# Side-chain edits to a minibinder against L-rhamnose mutarotase

The surface that the binder covers on bacterial L-rhamnose mutarotase is built from helices and their adjoining loops. It combines aromatic side chains, including a tryptophan and a tyrosine, with acidic, basic and uncharged polar groups. The binder is a 66-residue minibinder that meets it with two helices. All structures here are computed rather than measured, and each change in binding reflects how a predictive model rates that variant's interface.

Target sequence: MRLPVVISRQSTYVGAVRSGGQGETMFTIAESFCLKPGCYDEYKQAHDELWPDIAESMAEHNVSMAIYLRDDRLFLHGVAPSREHWDRMREYPGLPKWHAYMATLMVTDDQGHTVVEELEEAFVFGIFAE

Starting binder sequence: MSEAARREYERELSIYSIEDLLERLKRASPERAAQIREALLFIIAPAKPIMSEEDYEEYLRRAWAQ

A model of the two together, with the target as the first chain:
Amino acid sequence: MRLPVVISRQSTYVGAVRSGGQGETMFTIAESFCLKPGCYDEYKQAHDELWPDIAESMAEHNVSMAIYLRDDRLFLHGVAPSREHWDRMREYPGLPKWHAYMATLMVTDDQGHTVVEELEEAFVFGIFAE
Amino acid sequence: MSEAARREYERELSIYSIEDLLERLKRASPERAAQIREALLFIIAPAKPIMSEEDYEEYLRRAWAQ
């Protein structure tokens, strides 16, 4: 099991950009991935009762995240003060364990990696652009 | 934090994920149980160095007994 296989260059986001506190813009990311049929209730409960190491890592690095469902497809929007905060959040030791569990709920490729699509950012405003 | 306190905290975090998946295994349908067991065994194996031999074997037994 691996971290989400994203060697992200975080290519150009074209939405409105707003300077954050010290003149820096927030880092934003949007991704889409699918659940296996019938897995949403378990997926939801696993996030409602989130493992504390994940919750602590997100809090420590000021990561905000919302995940929305349409049919069996999930849409994730993540925000952090910088790319570095996001990257460091994803480096906590327990992440491979979480990915191993999540892969059992999600559609994966032939190598067992979750199939993840990065979404183009069409628009941001307010706190997401600060 | 002392090294001993840090080591105990990290152990507690590893145990949490194991215990959580063991509870989910109890409630799972046979197909989900097989899938959860795969993830559980993947998680238990690297945790062997941070627990006693007795605890490790007991987690393995619980993973297969469900």

On the binder's first helix, Y9 and L13 lie against target P52, D53 and E56. Binder Y16, S17, D20 and L21 surround target W51, while L21 and R24 reach target Y101. On the second helix, R32 pairs with target E42, and Q35, F42 and I43 rest against target T104, A100 and K97, respectively. Each step edits the incumbent, the best design so far, and is compared with it.

## Step 1: R24Y

In terms of predicted binding, R24Y is a large setback. The arginine lies against target A46 and Y101 and hydrogen-bonds to the latter, whereas the tyrosine variant cannot be placed reliably on the target. A rigid ring may be unable to reproduce arginine's flexible reach.

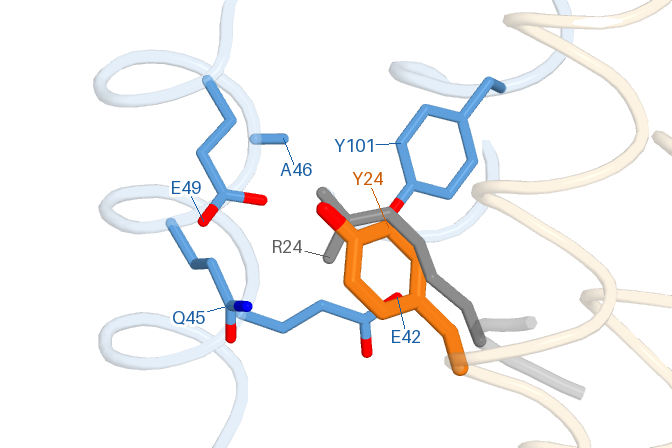
R24Y near target E42, Q45, A46, E49 and Y101, with the old side chain in gray, the new one in orange and target residues in blue. Each close-up shows one of several predicted models, with close polar atoms joined by dashes; a bond that most other predictions lack is treated as absent in the text.

## Step 2: S17A

When it comes to S17A, predicted binding gets better. Alanine keeps serine's contact with target W51 and adds one with K97. Elsewhere, binder R24 gains a hydrogen bond to target Q45, and binder Y9 loses one to target E56. A small, nonpolar, helix-favoring residue plausibly suits this place beside the indole ring. S17A is carried forward.

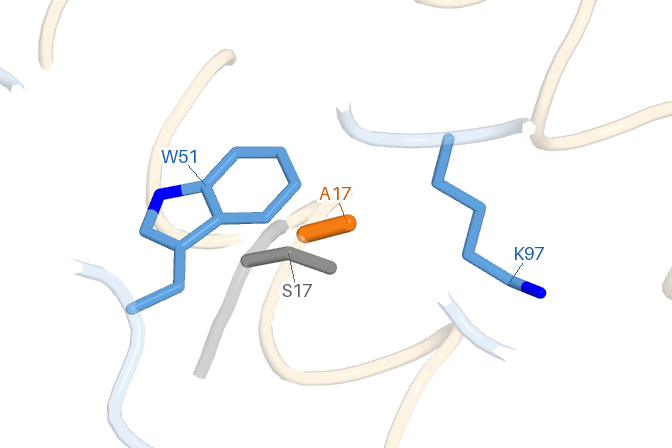
S17A beside target W51 and K97.

## Step 3: Y16F

The Y16F variant's modelled grip is about as tight as the incumbent's. Both rings lie against target W51 and P52, suggesting that the hydroxyl contributes little. The binder keeps Y16.

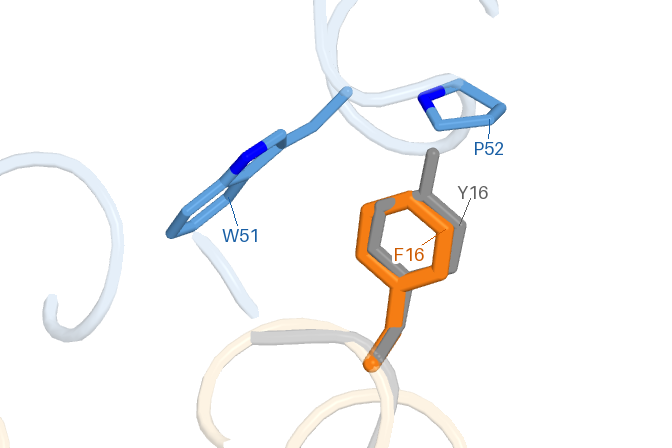
Y16F beside target W51 and P52.

## Step 4: A17Q

Introducing A17Q is expected to leave binding essentially intact. Glutamine still touches target W51 and forms hydrogen bonds to D53 and K97. These bring no net gain, perhaps because polar groups must give up water to make them. Alanine stays.

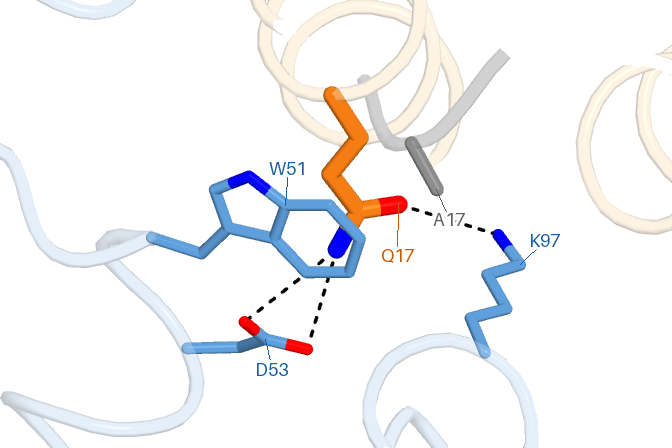
A17Q with target W51, D53 and K97.

## Step 5: L13G

The binder is altered by L13G, and its predicted grip is thereby tightened. Leucine rests on target D53 and P93, whereas glycine only grazes D53 and K97. Binder Y9 now settles against target D53 and Y92 and hydrogen-bonds to the D53 backbone. Removing bulk may let this end of the helix seat better, outweighing glycine's usual cost to helix stability. L13G joins S17A in the incumbent.

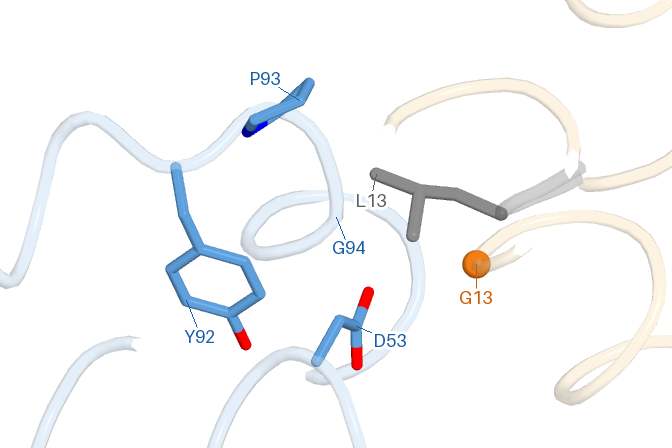
L13G near target D53, Y92, P93 and G94.

## Step 6: I50V

For computed binding, I50V is neither a clear gain nor a clear loss. Neither side chain makes a lasting target contact from this binder loop, which probably explains the indifference. The edit is set aside.

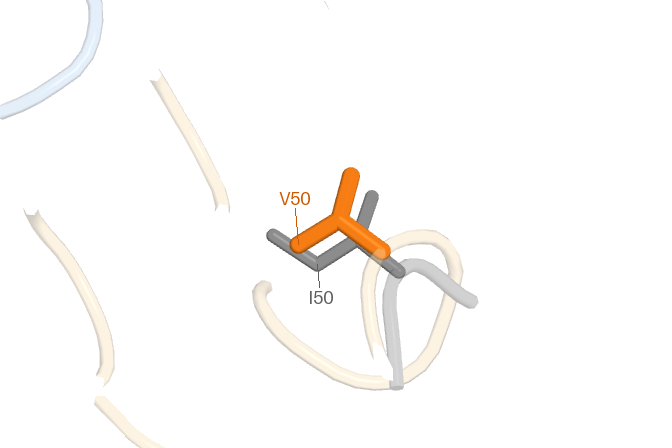
I50V, with no target residue close enough to be drawn.

## Step 7: R24L

With R24L, predicted binding gets much worse. Leucine still touches target Y101 but cannot make arginine's hydrogen bonds to Q45 and Y101. The binder shifts, and its Y9 loses contact with target D53 and Y92. Together with R24Y, this suggests that the position needs arginine's long reach and polar tip.

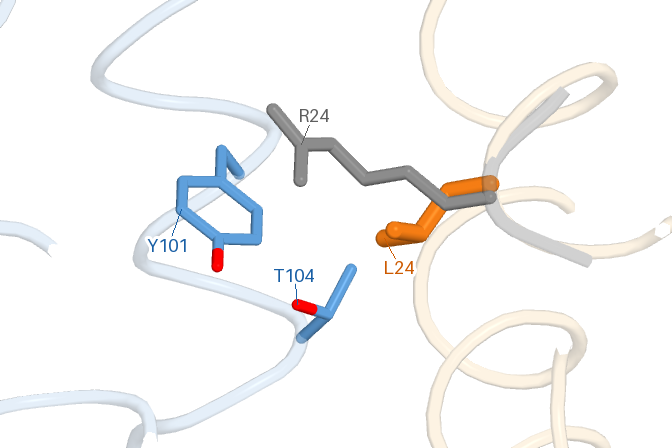
R24L near target Y101 and T104, with the old binder laid onto the new pose.

## Step 8: L21D

The L21D variant's predicted grip is far looser than before. Leucine spans target W51 and Y101, and with aspartate no dependable bound arrangement emerges. Burying a carboxylate between two aromatic side chains is probably too costly.

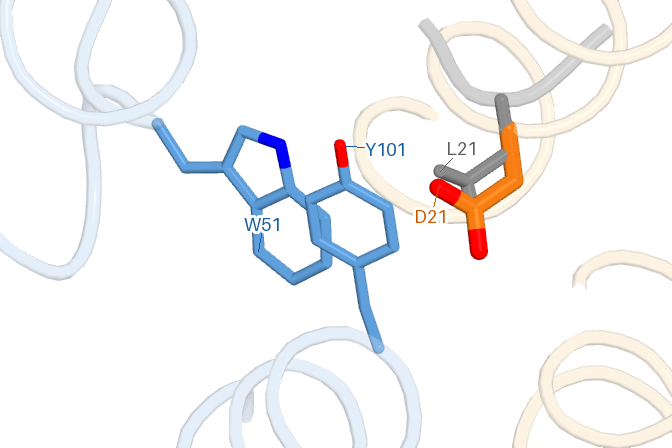
L21D with target W51 and Y101.

## Step 9: R32V

Introducing R32V is predicted to lower binding sharply. From the second helix, arginine forms a salt bridge with target E42 and hydrogen-bonds to both the side chain and the backbone of target T104. Valine's short hydrocarbon side chain can do none of this, and the variant's placement becomes uncertain, consistent with the loss of an anchor.

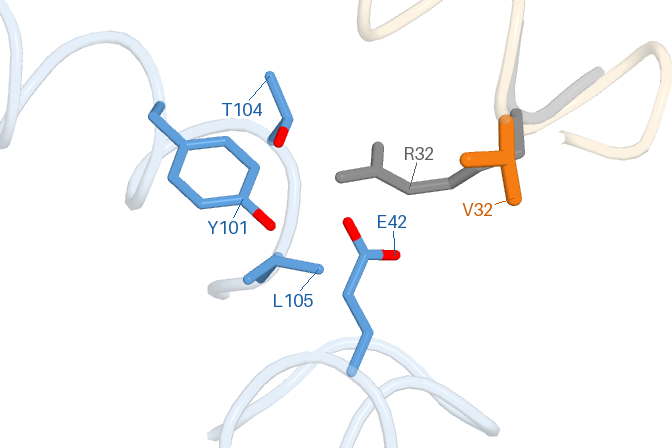
R32V near target E42, Y101, T104 and L105, with the variant laid onto the earlier design's pose.

## Step 10: P46S

The binder takes on P46S, and its modelled hold tightens. Proline has no persistent target contact, while serine brushes target K97. Binder E10 also gains a salt bridge to that lysine, although binder S14 loses its hydrogen bond to it. With so little direct contact, the benefit may come from relieving the second helix of a proline. P46S is carried forward.

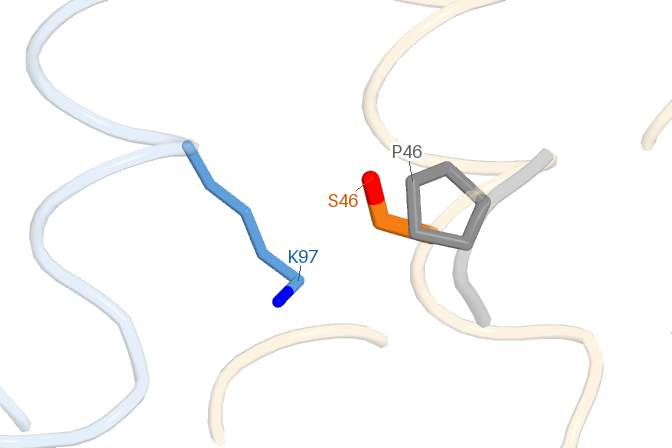
P46S beside target K97.

## Step 11: L21F

In predicted binding, L21F falls far behind the incumbent. Phenylalanine touches target W51 and Y101, as leucine does, and the salt bridge from binder E10 to target K97 disappears. These contacts hardly explain so large a drop. Given L21D, the site may demand both nonpolar character and leucine's size and shape.

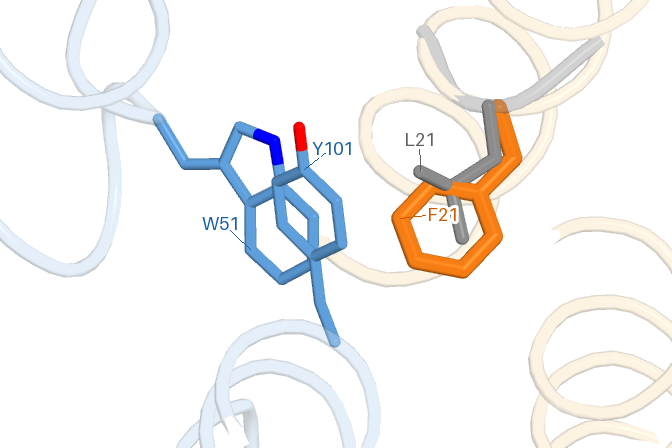
L21F with target W51 and Y101.

## Step 12: Y16E

As for Y16E, computed binding gets worse. Glutamate keeps the contact with target P52 but loses that with W51. Since phenylalanine is tolerated here, the aromatic ring appears to be what matters, and a negative charge may also be unwelcome near this acidic stretch of the target.

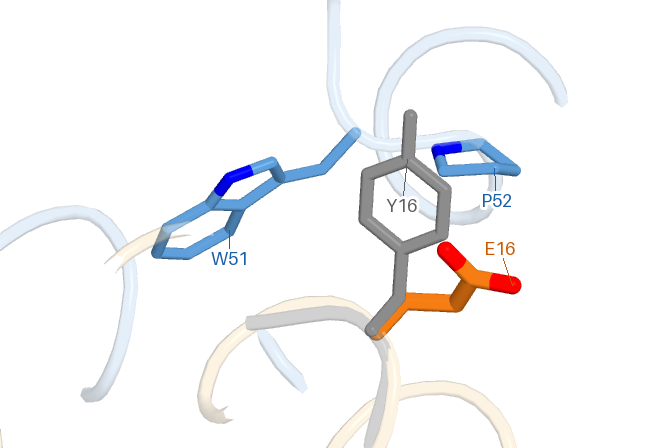
Y16E beside target W51 and P52.

## Step 13: S14L

The S14L variant's modelled grip is looser than the incumbent's. Leucine, like serine, lies against target K97, but binder E10 loses its salt bridge to that residue and binder Y9 leaves target P93. The larger side chain may disturb the seating of the first helix.

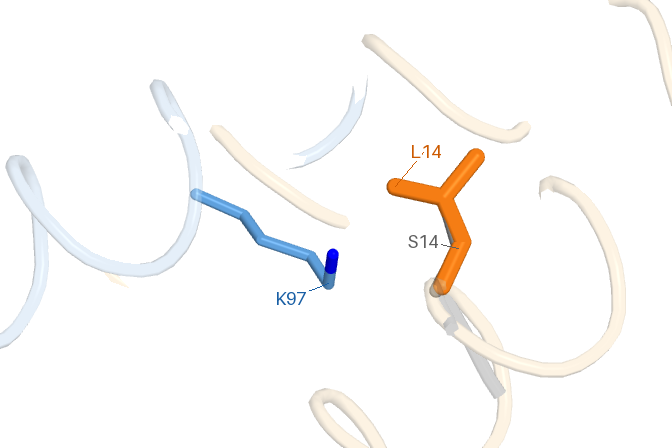
S14L beside target K97.

## Step 14: A47S

Introducing A47S is expected to raise binding. Alanine makes no steady contact from this part of the second helix, whereas serine lightly touches target K97. Binder S14 regains its hydrogen bond to that lysine and binder Y9 returns to target Y92, though the binder's E10 salt bridge is lost. The gain may therefore be largely indirect. A47S enters the incumbent.

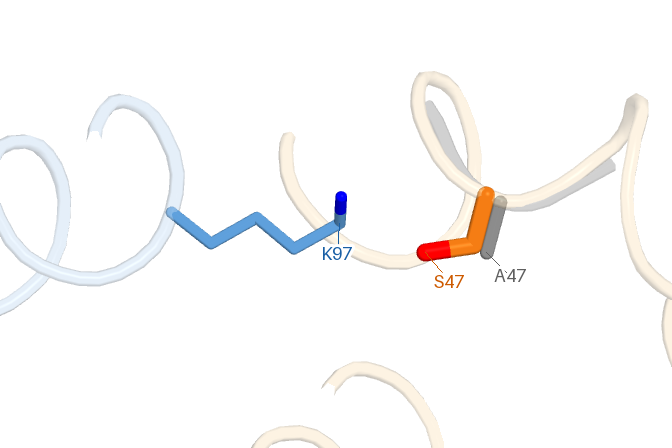
A47S beside target K97.

## Step 15: A17Q

The binder is again altered by A17Q, and this time its predicted grip is loosened. Glutamine retains target W51, touches K97 and hydrogen-bonds to D53, but binder Y9 loses its hold on target D53 and Y92. Those Y9 contacts arose with L13G, after step 4, so the same edit may now disrupt an arrangement that was previously absent.

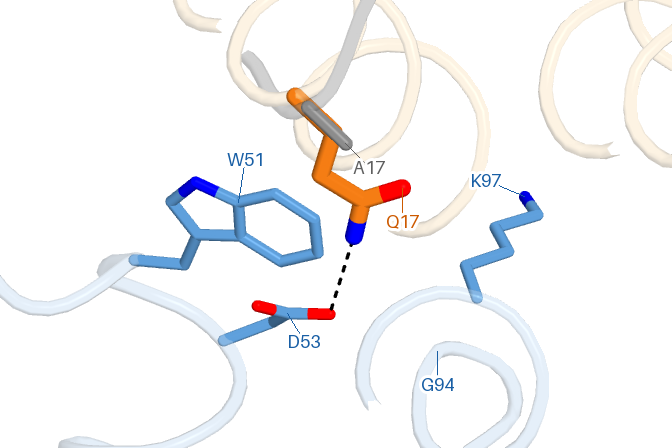
A17Q with target W51, D53, G94 and K97.

## Step 16: I36K

In terms of computed binding, I36K is roughly level with the incumbent. Isoleucine only skims target E42, while lysine forms a salt bridge with it and lies against target Y101 and T104. Binder Y9 meanwhile loses contact with target Y92, P93 and the D53 backbone, possibly cancelling the benefit. The binder keeps I36.

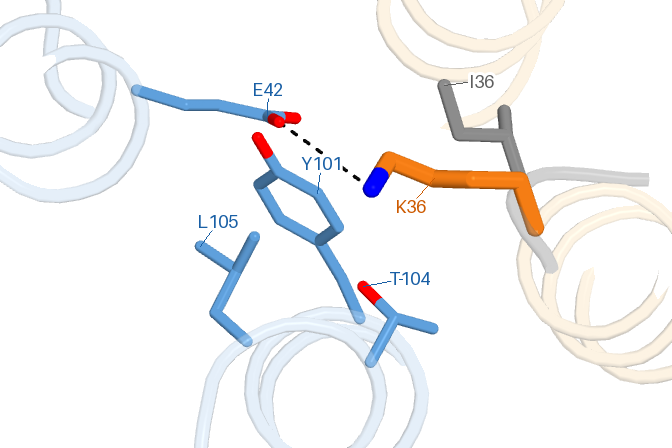
I36K near target E42, Y101, T104 and L105.

## Step 17: D20V

When it comes to D20V, predicted binding gets far worse. Aspartate hydrogen-bonds to target W51, presumably through the indole NH, and valine makes no stable target contact. Binder L21 also loses its packing against target W51, as does binder R24 against target Y101. The hydrogen bond seems to help position the neighboring side chains.

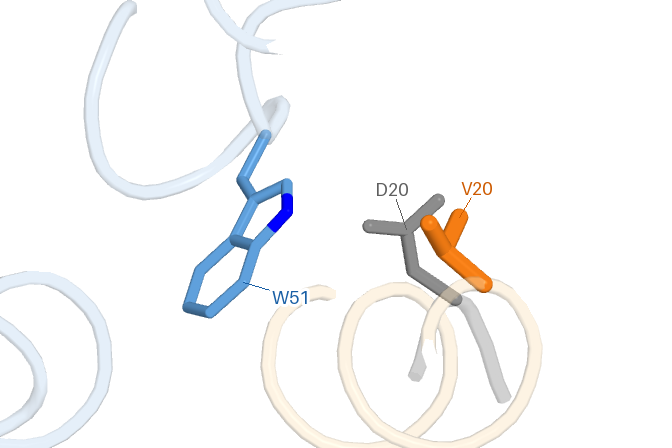
D20V beside target W51.

## Step 18: A17P

The A17P variant's expected grip is much looser than before. Proline still touches target W51, but binder Y9 loses its contacts with target Y92, P93 and the D53 backbone. Lacking a backbone NH, proline probably distorts the first helix in the middle of its binding face.

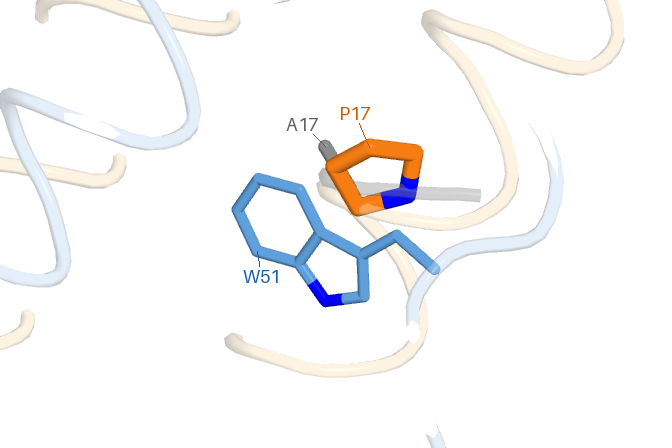
A17P beside target W51.

## The resulting design

The best design overall is S17A+L13G+P46S+A47S. It is predicted to bind far better than the starting design, and its interface is modelled with confidence.

Final binder sequence: MSEAARREYEREGSIYAIEDLLERLKRASPERAAQIREALLFIIASSKPIMSEEDYEEYLRRAWAQ

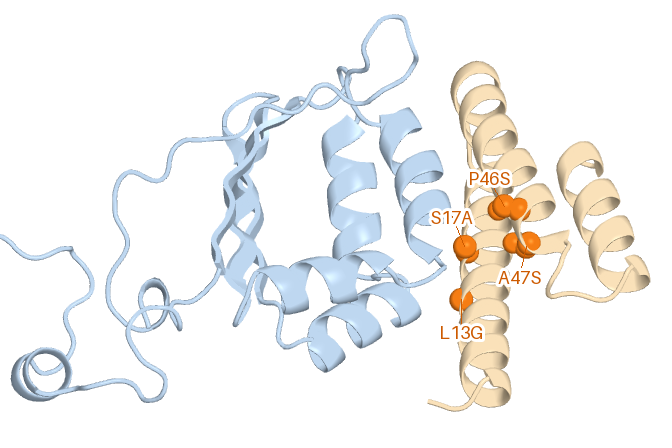
The whole final complex, with the target in pale blue, the binder in pale orange and the side chains that differ from the start as orange spheres.

## What this target wants from a binder

The predictions favor an interface carried by four binder residues present from the start. D20 supplies a hydrogen-bond acceptor for target W51, and L21 a medium-sized aliphatic group between target W51 and Y101. R24 hydrogen-bonds to target Q45 and Y101, and R32 engages target E42 and T104. Every replacement tried at these positions greatly weakens predicted binding. Binder position 16 additionally favors an aromatic ring against target W51 and P52, with or without a hydroxyl.

Around this core, the predictions favor small binder residues: glycine at 13, which appears to let Y9 reach target D53 and Y92, alanine at 17, and serine at 14, 46 and 47 near target K97. They argue against extra bulk at 14 or 21, negative charge at 16 or 21, and proline at the helical positions 17 and 46. Added polar contacts, as from glutamine at 17 or lysine at 36, bring no predicted gain here, so each new interaction has to be weighed against those it displaces.